The target is an ABM domain-containing protein from Lactobacillaceae, and the sequence used here may be a single domain of it.

Target sequence: MLNQISYTSGSKGVLEPFLAKYPSRHLVMTMDAADQTRCTLFDLSGEKPIFSNPISFTTLQQNGLLTNFGPFIHLESYHLDADPEKVLLKHARQLLVDLTDQPGFNGGMLLRNQDRTGAIVMLTTWDNAGALSNWTESVPARVLKEFQAPGPQNTFYHQDYFVF

The starting design is a 67-residue minibinder: DDEVLEAARAYAREEGLDPDDSDVTINNANEYGGYVVQKASFDGYAAFVQRSKDDPDDIRPLILFRR

This is the structural model for those sequences.
Amino acid sequence: MLNQISYTSGSKGVLEPFLAKYPSRHLVMTMDAADQTRCTLFDLSGEKPIFSNPISFTTLQQNGLLTNFGPFIHLESYHLDADPEKVLLKHARQLLVDLTDQPGFNGGMLLRNQDRTGAIVMLTTWDNAGALSNWTESVPARVLKEFQAPGPQNTFYHQDYFVF
Amino acid sequence: DDEVLEAARAYAREEGLDPDDSDVTINNANEYGGYVVQKASFDGYAAFVQRSKDDPDDIRPLILFRR
Repeated sequence: MLNQISYTSGSKGVLEPFLAKYPSRHLVMTMDAADQTRCTLFDLSGEKPIFSNPISFTTLQQNGLLTNFGPFIHLESYHLDADPEKVLLKHARQLLVDLTDQPGFNGGMLLRNQDRTGAIVMLTTWDNAGALSNWTESVPARVLKEFQAPGPQNTFYHQDYFVF
Repeated sequence: DDEVLEAARAYAREEGLDPDDSDVTINNANEYGGYVVQKASFDGYAAFVQRSKDDPDDIRPLILFRR
């Protein structure tokens, strides 16, 4: 299990040099699916971030090998109060285990953001966006919906990425 | 696939590359929104290209990345 991961986002020109500079790192370059002018570079090495302004996470749980991180990445971020967060974590831990048998699932991580919010992040990888949609529309995944609704103290967002 | 490949090659030429001298594979086909997004992988670089599901002649290069 990787103890930590990080990423940073920016233009292709800013991020592209990292691949040549750090050839021994497990770097995964992506294009943001909703904004093709934006790239996101993941560092899956389990080591200290190499980025100047990283988004950094502590790993809570991992399913699958990171060498099997597939061509499509899905990120969900949940900033919740302590009591709803405990309920979310119970569901998310079980869902991550159950994903082993989900068609088109390649790997996933349950993460805690190291920033002030301490947001819970579920990062999953898939054969394609269709495989993700089959899971998000499935009965088991519906338990997450109540944590995705807007509220005065709750922030939810998601992002998708195409892997280079 | 032939049309997607030619769009990727045209984009590579605009970037100053020589796609005709490179082996190429098409992979990472993803339906996303109303589009299919594919990666054309060449020797030393790759390009994402999207194609409209509703208009197969609407093919657009997205981004090219050098490895």

The site centres on the target's C-terminal stretch, D160 to F164, along with the neighbouring M29 and M31. It extends to the helical residues K12, E16 and L19, and to a patch around A33, F72, N128 and A129. The binder meets this surface mainly with its strands, and its L64 and R66 make backbone hydrogen bonds to target K12 and E16.

All structures and binding outcomes here are computed, not measured. Each mutant is made from, and compared with, the best design so far, called the template.

## Mutant 1: Y32L

Binder Y32, on the second strand, packs against target A33, F72, D160 and F162 and hydrogen-bonds to D160. With leucine in its place, the design underperforms in silico. No reliable bound structure emerges, so the new contacts are unknown. Leucine has neither the ring nor the hydroxyl of tyrosine, and probably suits this partly aromatic, partly acidic patch less well.

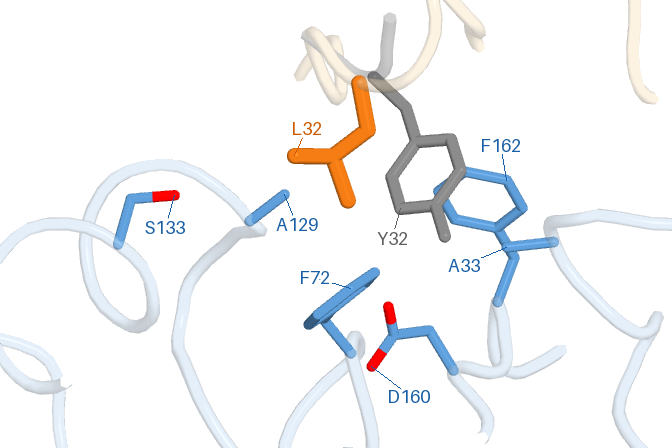
Y32L laid onto the earlier design's pose near target F72, D160 and F162, with the old side chain gray, the new one orange and target residues blue. The close-ups each come from a single predicted structure, whose polar contacts are dashed; the text follows the consensus of the predictions, so the two can differ.

## Mutant 2: F65M

Binder F65, on the fifth strand, lies against target K12, E16, L19, M29 and F164. Changing it to methionine brings a large predicted gain, and this mutant becomes the template.

M65 touches the same residues, while nearby binder I63 now also reaches target C39. A slim, flexible hydrophobic chain may fit between the target's helix and strand more easily than a rigid ring, letting its neighbour settle closer.

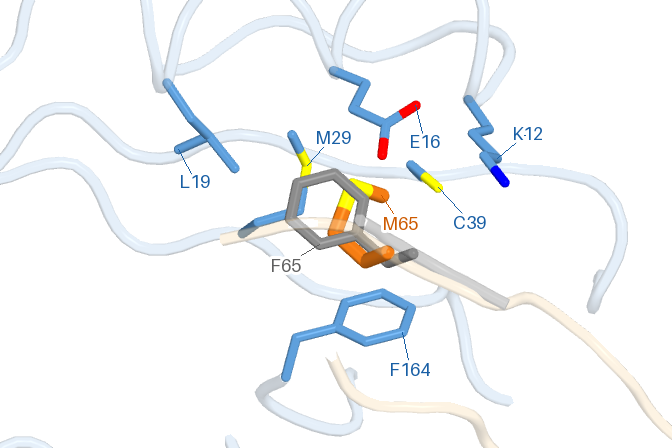
F65M among target K12, E16, L19, M29, C39 and F164.

## Mutant 3: Y32L

The tyrosine beside target F72, D160 and F162 is again changed to leucine, now with M65 present. Predicted affinity is much lower. The binder again cannot be placed with confidence, which suggests that M65 does not make up for what the tyrosine supplies.

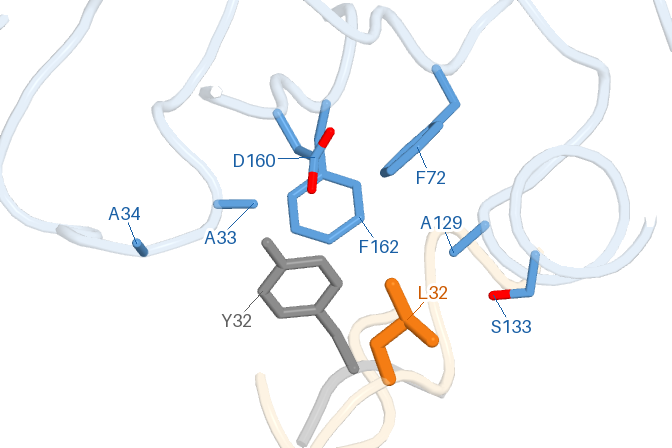
Y32L laid onto the earlier design's pose, near target A33, F72, D160 and F162.

## Mutant 4: Y32I

Isoleucine, whose branched side chain is common in strands, replaces the same tyrosine and its bond to target D160. This mutant is expected to be a far weaker binder. Its pose is uncertain too, but the similar result with leucine implies that hydrophobic character alone is not enough here.

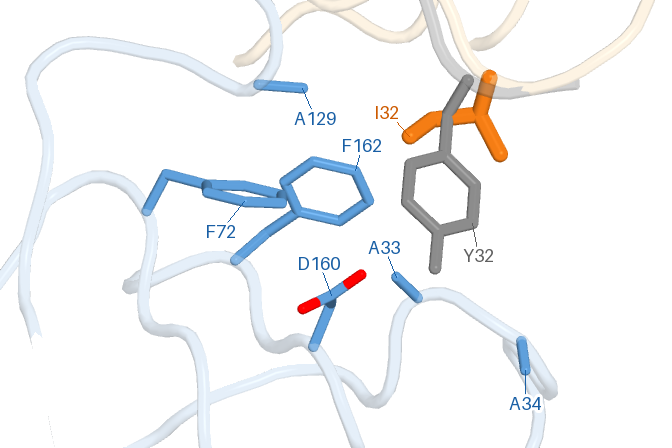
Y32I near target A33, F72, D160 and F162.

## Mutant 5: A46Y and F48L

Both edits fall on the binder's fourth strand, where A46 only grazes target F164 and F48 packs against M31, F162, V163 and F164. Together they are predicted to destabilize the complex severely. There is no dependable pose to inspect. Added bulk at 46, the missing ring at 48, or both could be responsible.

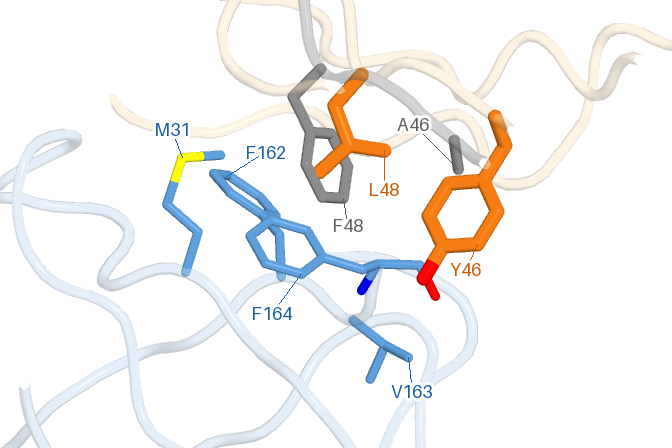
A46Y and F48L beside target M31, F162, V163 and F164.

## Mutant 6: A46W

Here the alanine at the edge of target F164 becomes tryptophan, and F48 stays. The result is a large predicted loss.

W46 does pack on F164, but the binder loses the salt bridge from its E15 to target K12, the packing of its I63 on K12, and the hydrogen bond from its K39 to the target's V163 backbone. The bulky ring probably shifts the binder, making a local contact at the cost of others.

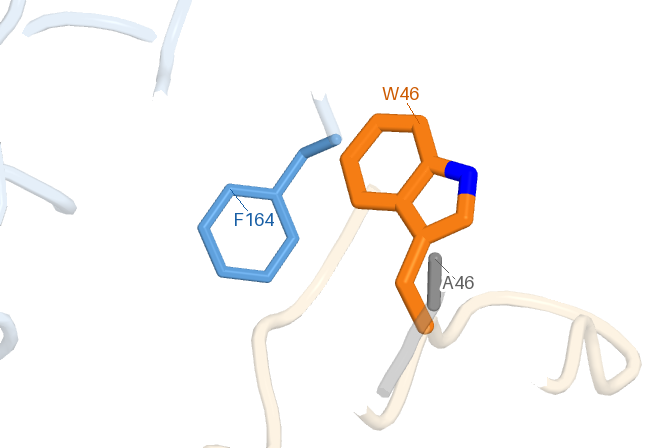
A46W next to target F164.

## Mutant 7: D21E

Binder D21 sits in a loop with no lasting target contact. Lengthening it to glutamate leaves predicted affinity about the same, and the edit is not kept. E21 carries the same charge and also stays clear of the target.

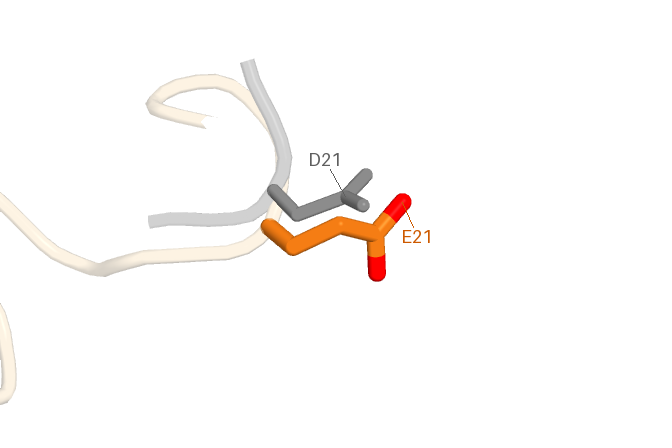
D21E, with no target residue close enough to draw.

## Mutant 8: K53L

Binder K53, in another loop, likewise has no steady hold on the target. The leucine mutant outperforms the template in silico and replaces it. L53 makes no steady contact either, so the contacts do not explain the gain. An indirect effect on the loop's shape or the binder's charge is possible.

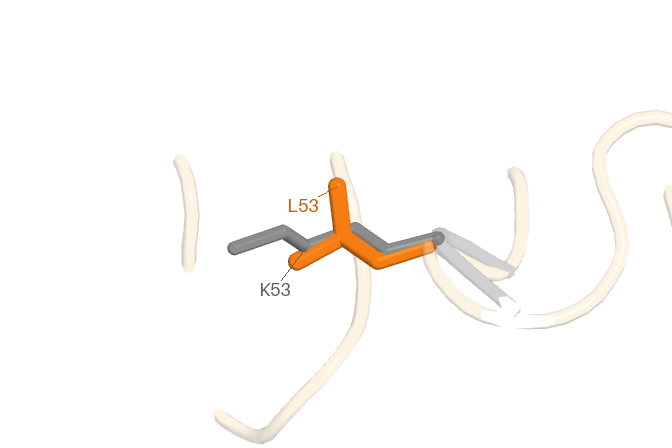
K53L, with no target residue near enough to show.

## Mutant 9: L5I and Y32L

Binder L5 lies in the first helix, off the interface, while Y32 holds its usual patch around target F72 and D160. Editing both makes predicted affinity much lower.

I5 stays away from the target. L32 keeps only the packing on F162, losing A33, F72 and D160, and a new hydrogen bond from binder R67 to the target's F164 backbone does not compensate. Given the earlier single edits, Y32L is the likely cause.

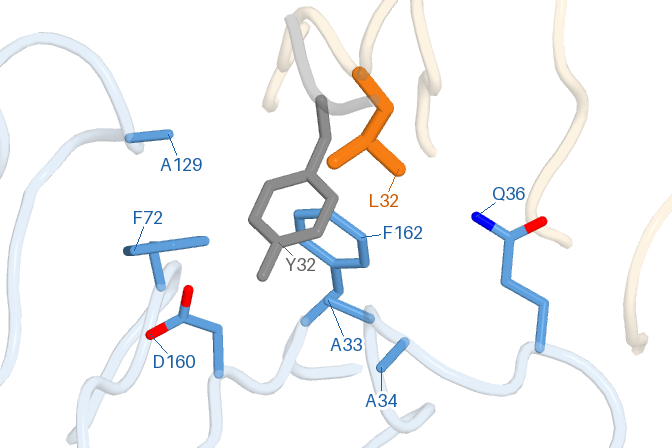
Y32L near target A33, Q36, F72, D160 and F162.

## Mutant 10: E6A and D21E

Neither E6, in the binder's first helix, nor loop residue D21 steadily touches the target. The pair is predicted to be roughly neutral and is not carried forward. Both new residues remain off the interface. Binder R66 gains a salt bridge to target E16 but also comes near the positive K12, and these effects may cancel.

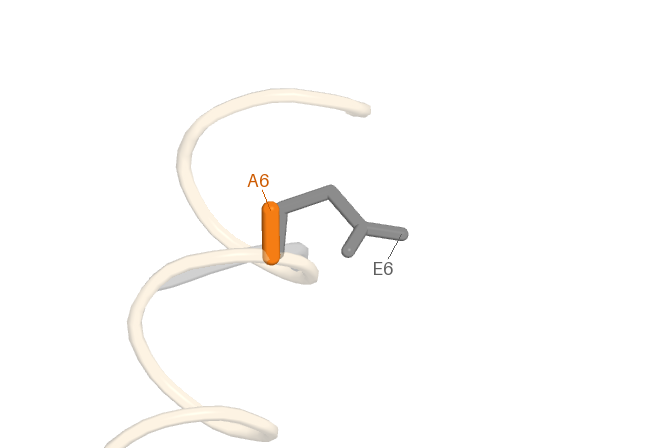
E6A, with no target residue within drawing range.

## Mutant 11: A10D and D21E

A10D adds a negative charge to the binder's first helix, alongside the same loop edit, and neither original residue has a steady target contact. The mutant performs much like the template in silico, so the template stays. D10 and E21 find no target partner, which probably explains the lack of change.

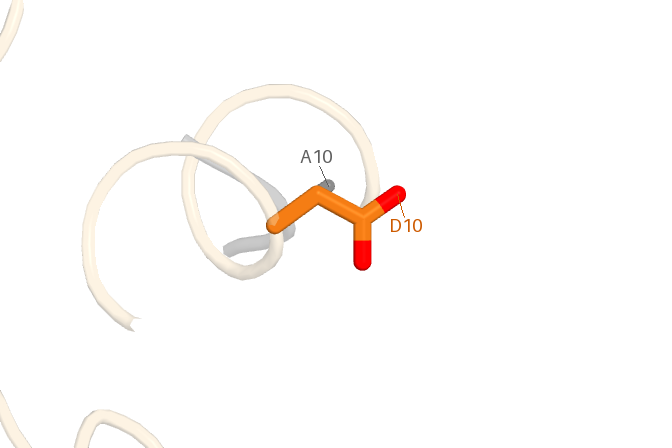
A10D, with no target residue close enough to appear.

## Mutant 12: T25V and Y32L

Binder T25, on the first strand and out of steady contact, becomes valine, while leucine replaces the tyrosine bonded to target D160. A far weaker binder is expected.

V25 does not engage the target, and L32 retains only F162. Binder A46 now packs on target F164, but the E15 salt bridge to target K12 disappears, as does binder I63's packing on T37 and C39.

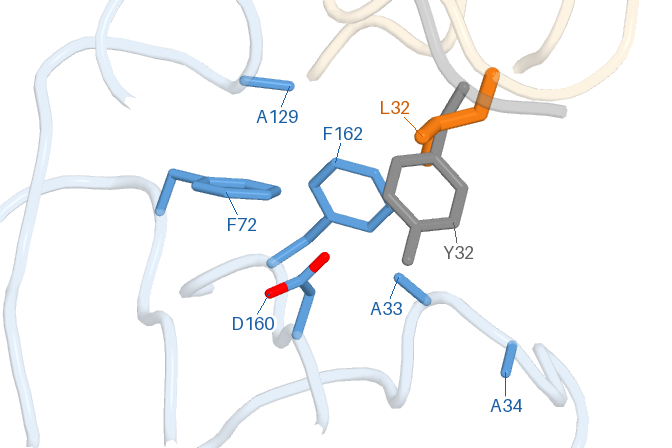
Y32L near target A33, A34, F72, D160 and F162.

## Mutant 13: Y32L

The tyrosine spanning target A33, F72, D160 and F162 becomes leucine, this time as the only edit to the template with M65 and L53. It underperforms by a wide margin in silico.

L32 again reaches only F162, and binder E15 and I63 lose the same contacts as in mutant 12, so T25V is not needed for those losses. Removing the tyrosine seems to loosen distant parts of the interface as well.

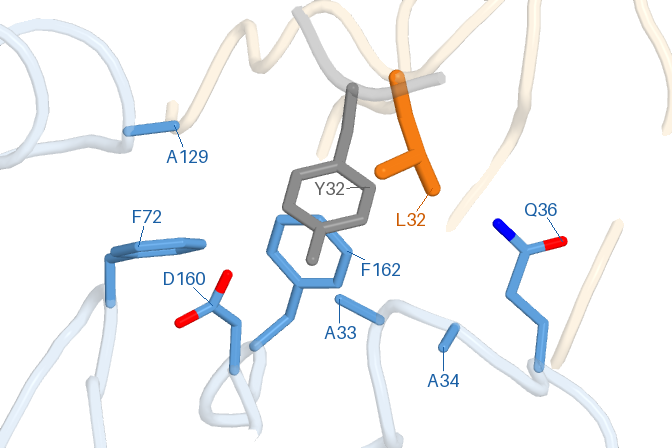
Y32L with target A33, Q36, F72, D160 and F162 around it.

## Mutant 14: E31D and A46V

Binder E31, on the second strand, just brushes target A129, as A46 does target F164. The two edits together give a large predicted loss.

D31 remains marginal and V46 packs on F164. However, binder E15 loses its salt bridge to target K12, and binder I63 and R66 stop packing on target T37 and E16, respectively. Crowding at 46 would fit the tryptophan result, though a contribution from E31D cannot be excluded.

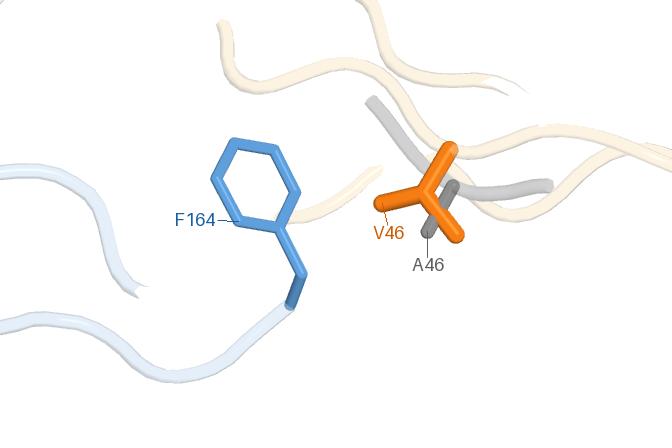
A46V next to target F164.

## Mutant 15: F48I

Isoleucine replaces the binder ring that rests on target M31, F162, V163 and F164. This is predicted to destabilize the complex greatly.

I48 keeps M31 and F164 but no longer reaches F162 or V163. Binder A46 gains packing on F164, while binder K39, E15 and I63 lose their links to target V163, K12 and T37, respectively. The broad phenylalanine ring appears to span this surface in a way that a shorter, branched chain cannot, consistent with mutant 5.

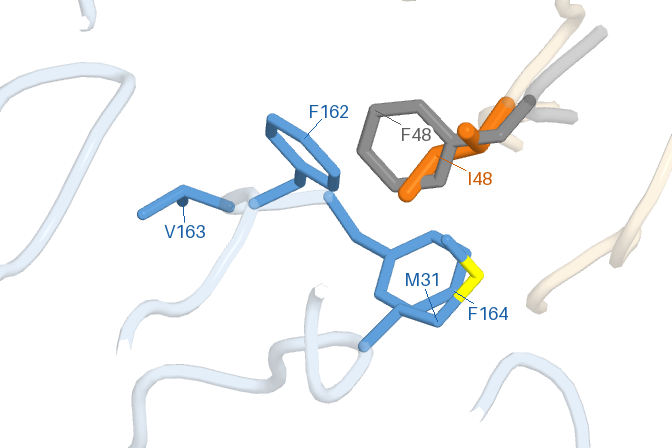
F48I beside target M31, F162, V163 and F164.

## Mutant 16: Q38Y

Binder Q38, on the third strand, has no steady target contact. With tyrosine there, predicted affinity is essentially unchanged, and the edit is dropped. Y38 also stays off the target. Binder A46 and R67 gain packing on target F164, perhaps balancing what binder I63 and R66 lose at target T37 and E16.

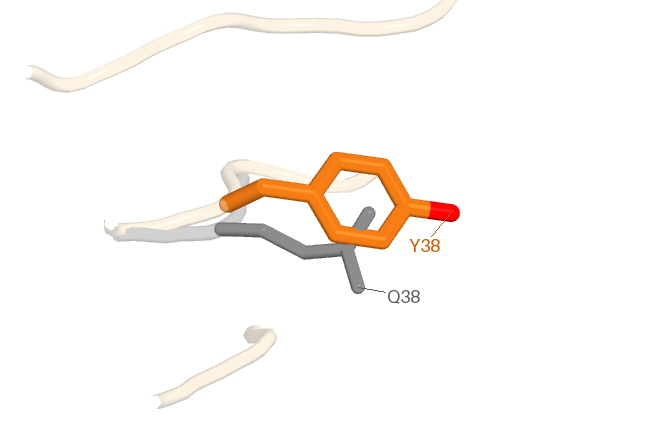
Q38Y, with no target residue near enough to draw.

## Mutant 17: V24I and Q50K

Binder V24 is a loop residue off the interface, and Q50, on the fourth strand, only skims target Q36. The double mutant is expected to be a stronger binder, and both edits are kept.

K50 hydrogen-bonds to Q36, while I24 makes no steady contact. Binder A46 and R67 pack on target F164, although the E15 salt bridge to target K12 is lost. Lysine's longer reach to the glutamine is a plausible reason for the gain, but neither edit is tested alone.

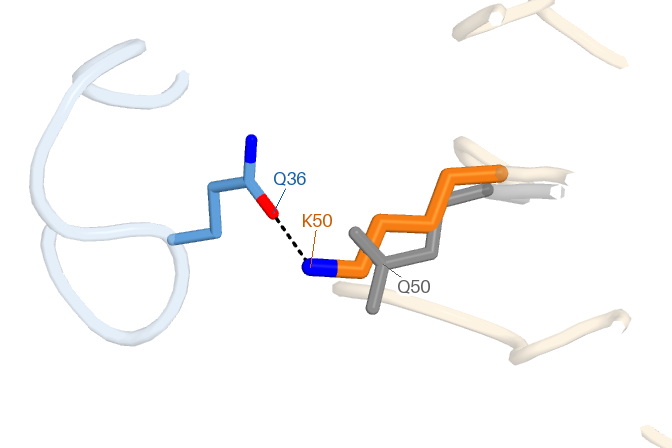
Q50K beside target Q36.

## The best design and what the target favors

Mutant 17 is the best design overall, carrying V24I, Q50K, K53L and F65M. Its interface is modelled with confidence, and its predicted affinity is far higher than that of the starting design.

Final sequence: DDEVLEAARAYAREEGLDPDDSDITINNANEYGGYVVQKASFDGYAAFVKRSLDDPDDIRPLILMRR

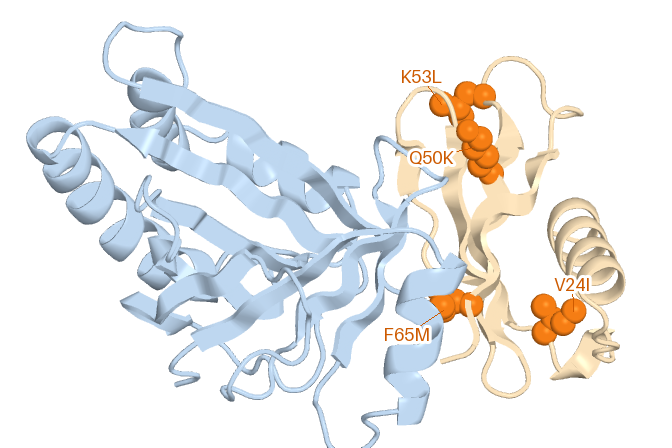
The final complex, with the target pale blue, the binder pale orange and the side chains that differ from the start as orange spheres.

The predictions favor a binder that covers the target's C-terminal stretch with two aromatic side chains. Tyrosine at 32 packs against target F72 and F162 while bonding to D160, and phenylalanine at 48 spans M31 and F162 to F164. At 65, facing target L19 and M29, flexible methionine is strongly preferred to phenylalanine. Lysine at 50 offers a hydrogen bond to target Q36, with the caveat that it arrives together with I24. Leucine at 53 is favored for reasons the contacts do not show.

Binder N30, V37, K39 and L62 to R66 supply much of the remaining interface, including the backbone bonds to target K12 and E16, though of these only position 65 is varied. The E15 salt bridge to target K12 looks dispensable, since the best design lacks it.

The predictions argue against leucine or isoleucine at 32 or 48, and against enlarging A46, although only isoleucine at 48 and tryptophan at 46 isolate the effect at those two positions. An added contact with target F164 is no guarantee of a predicted gain, especially when the rest of the interface loosens to make room for it.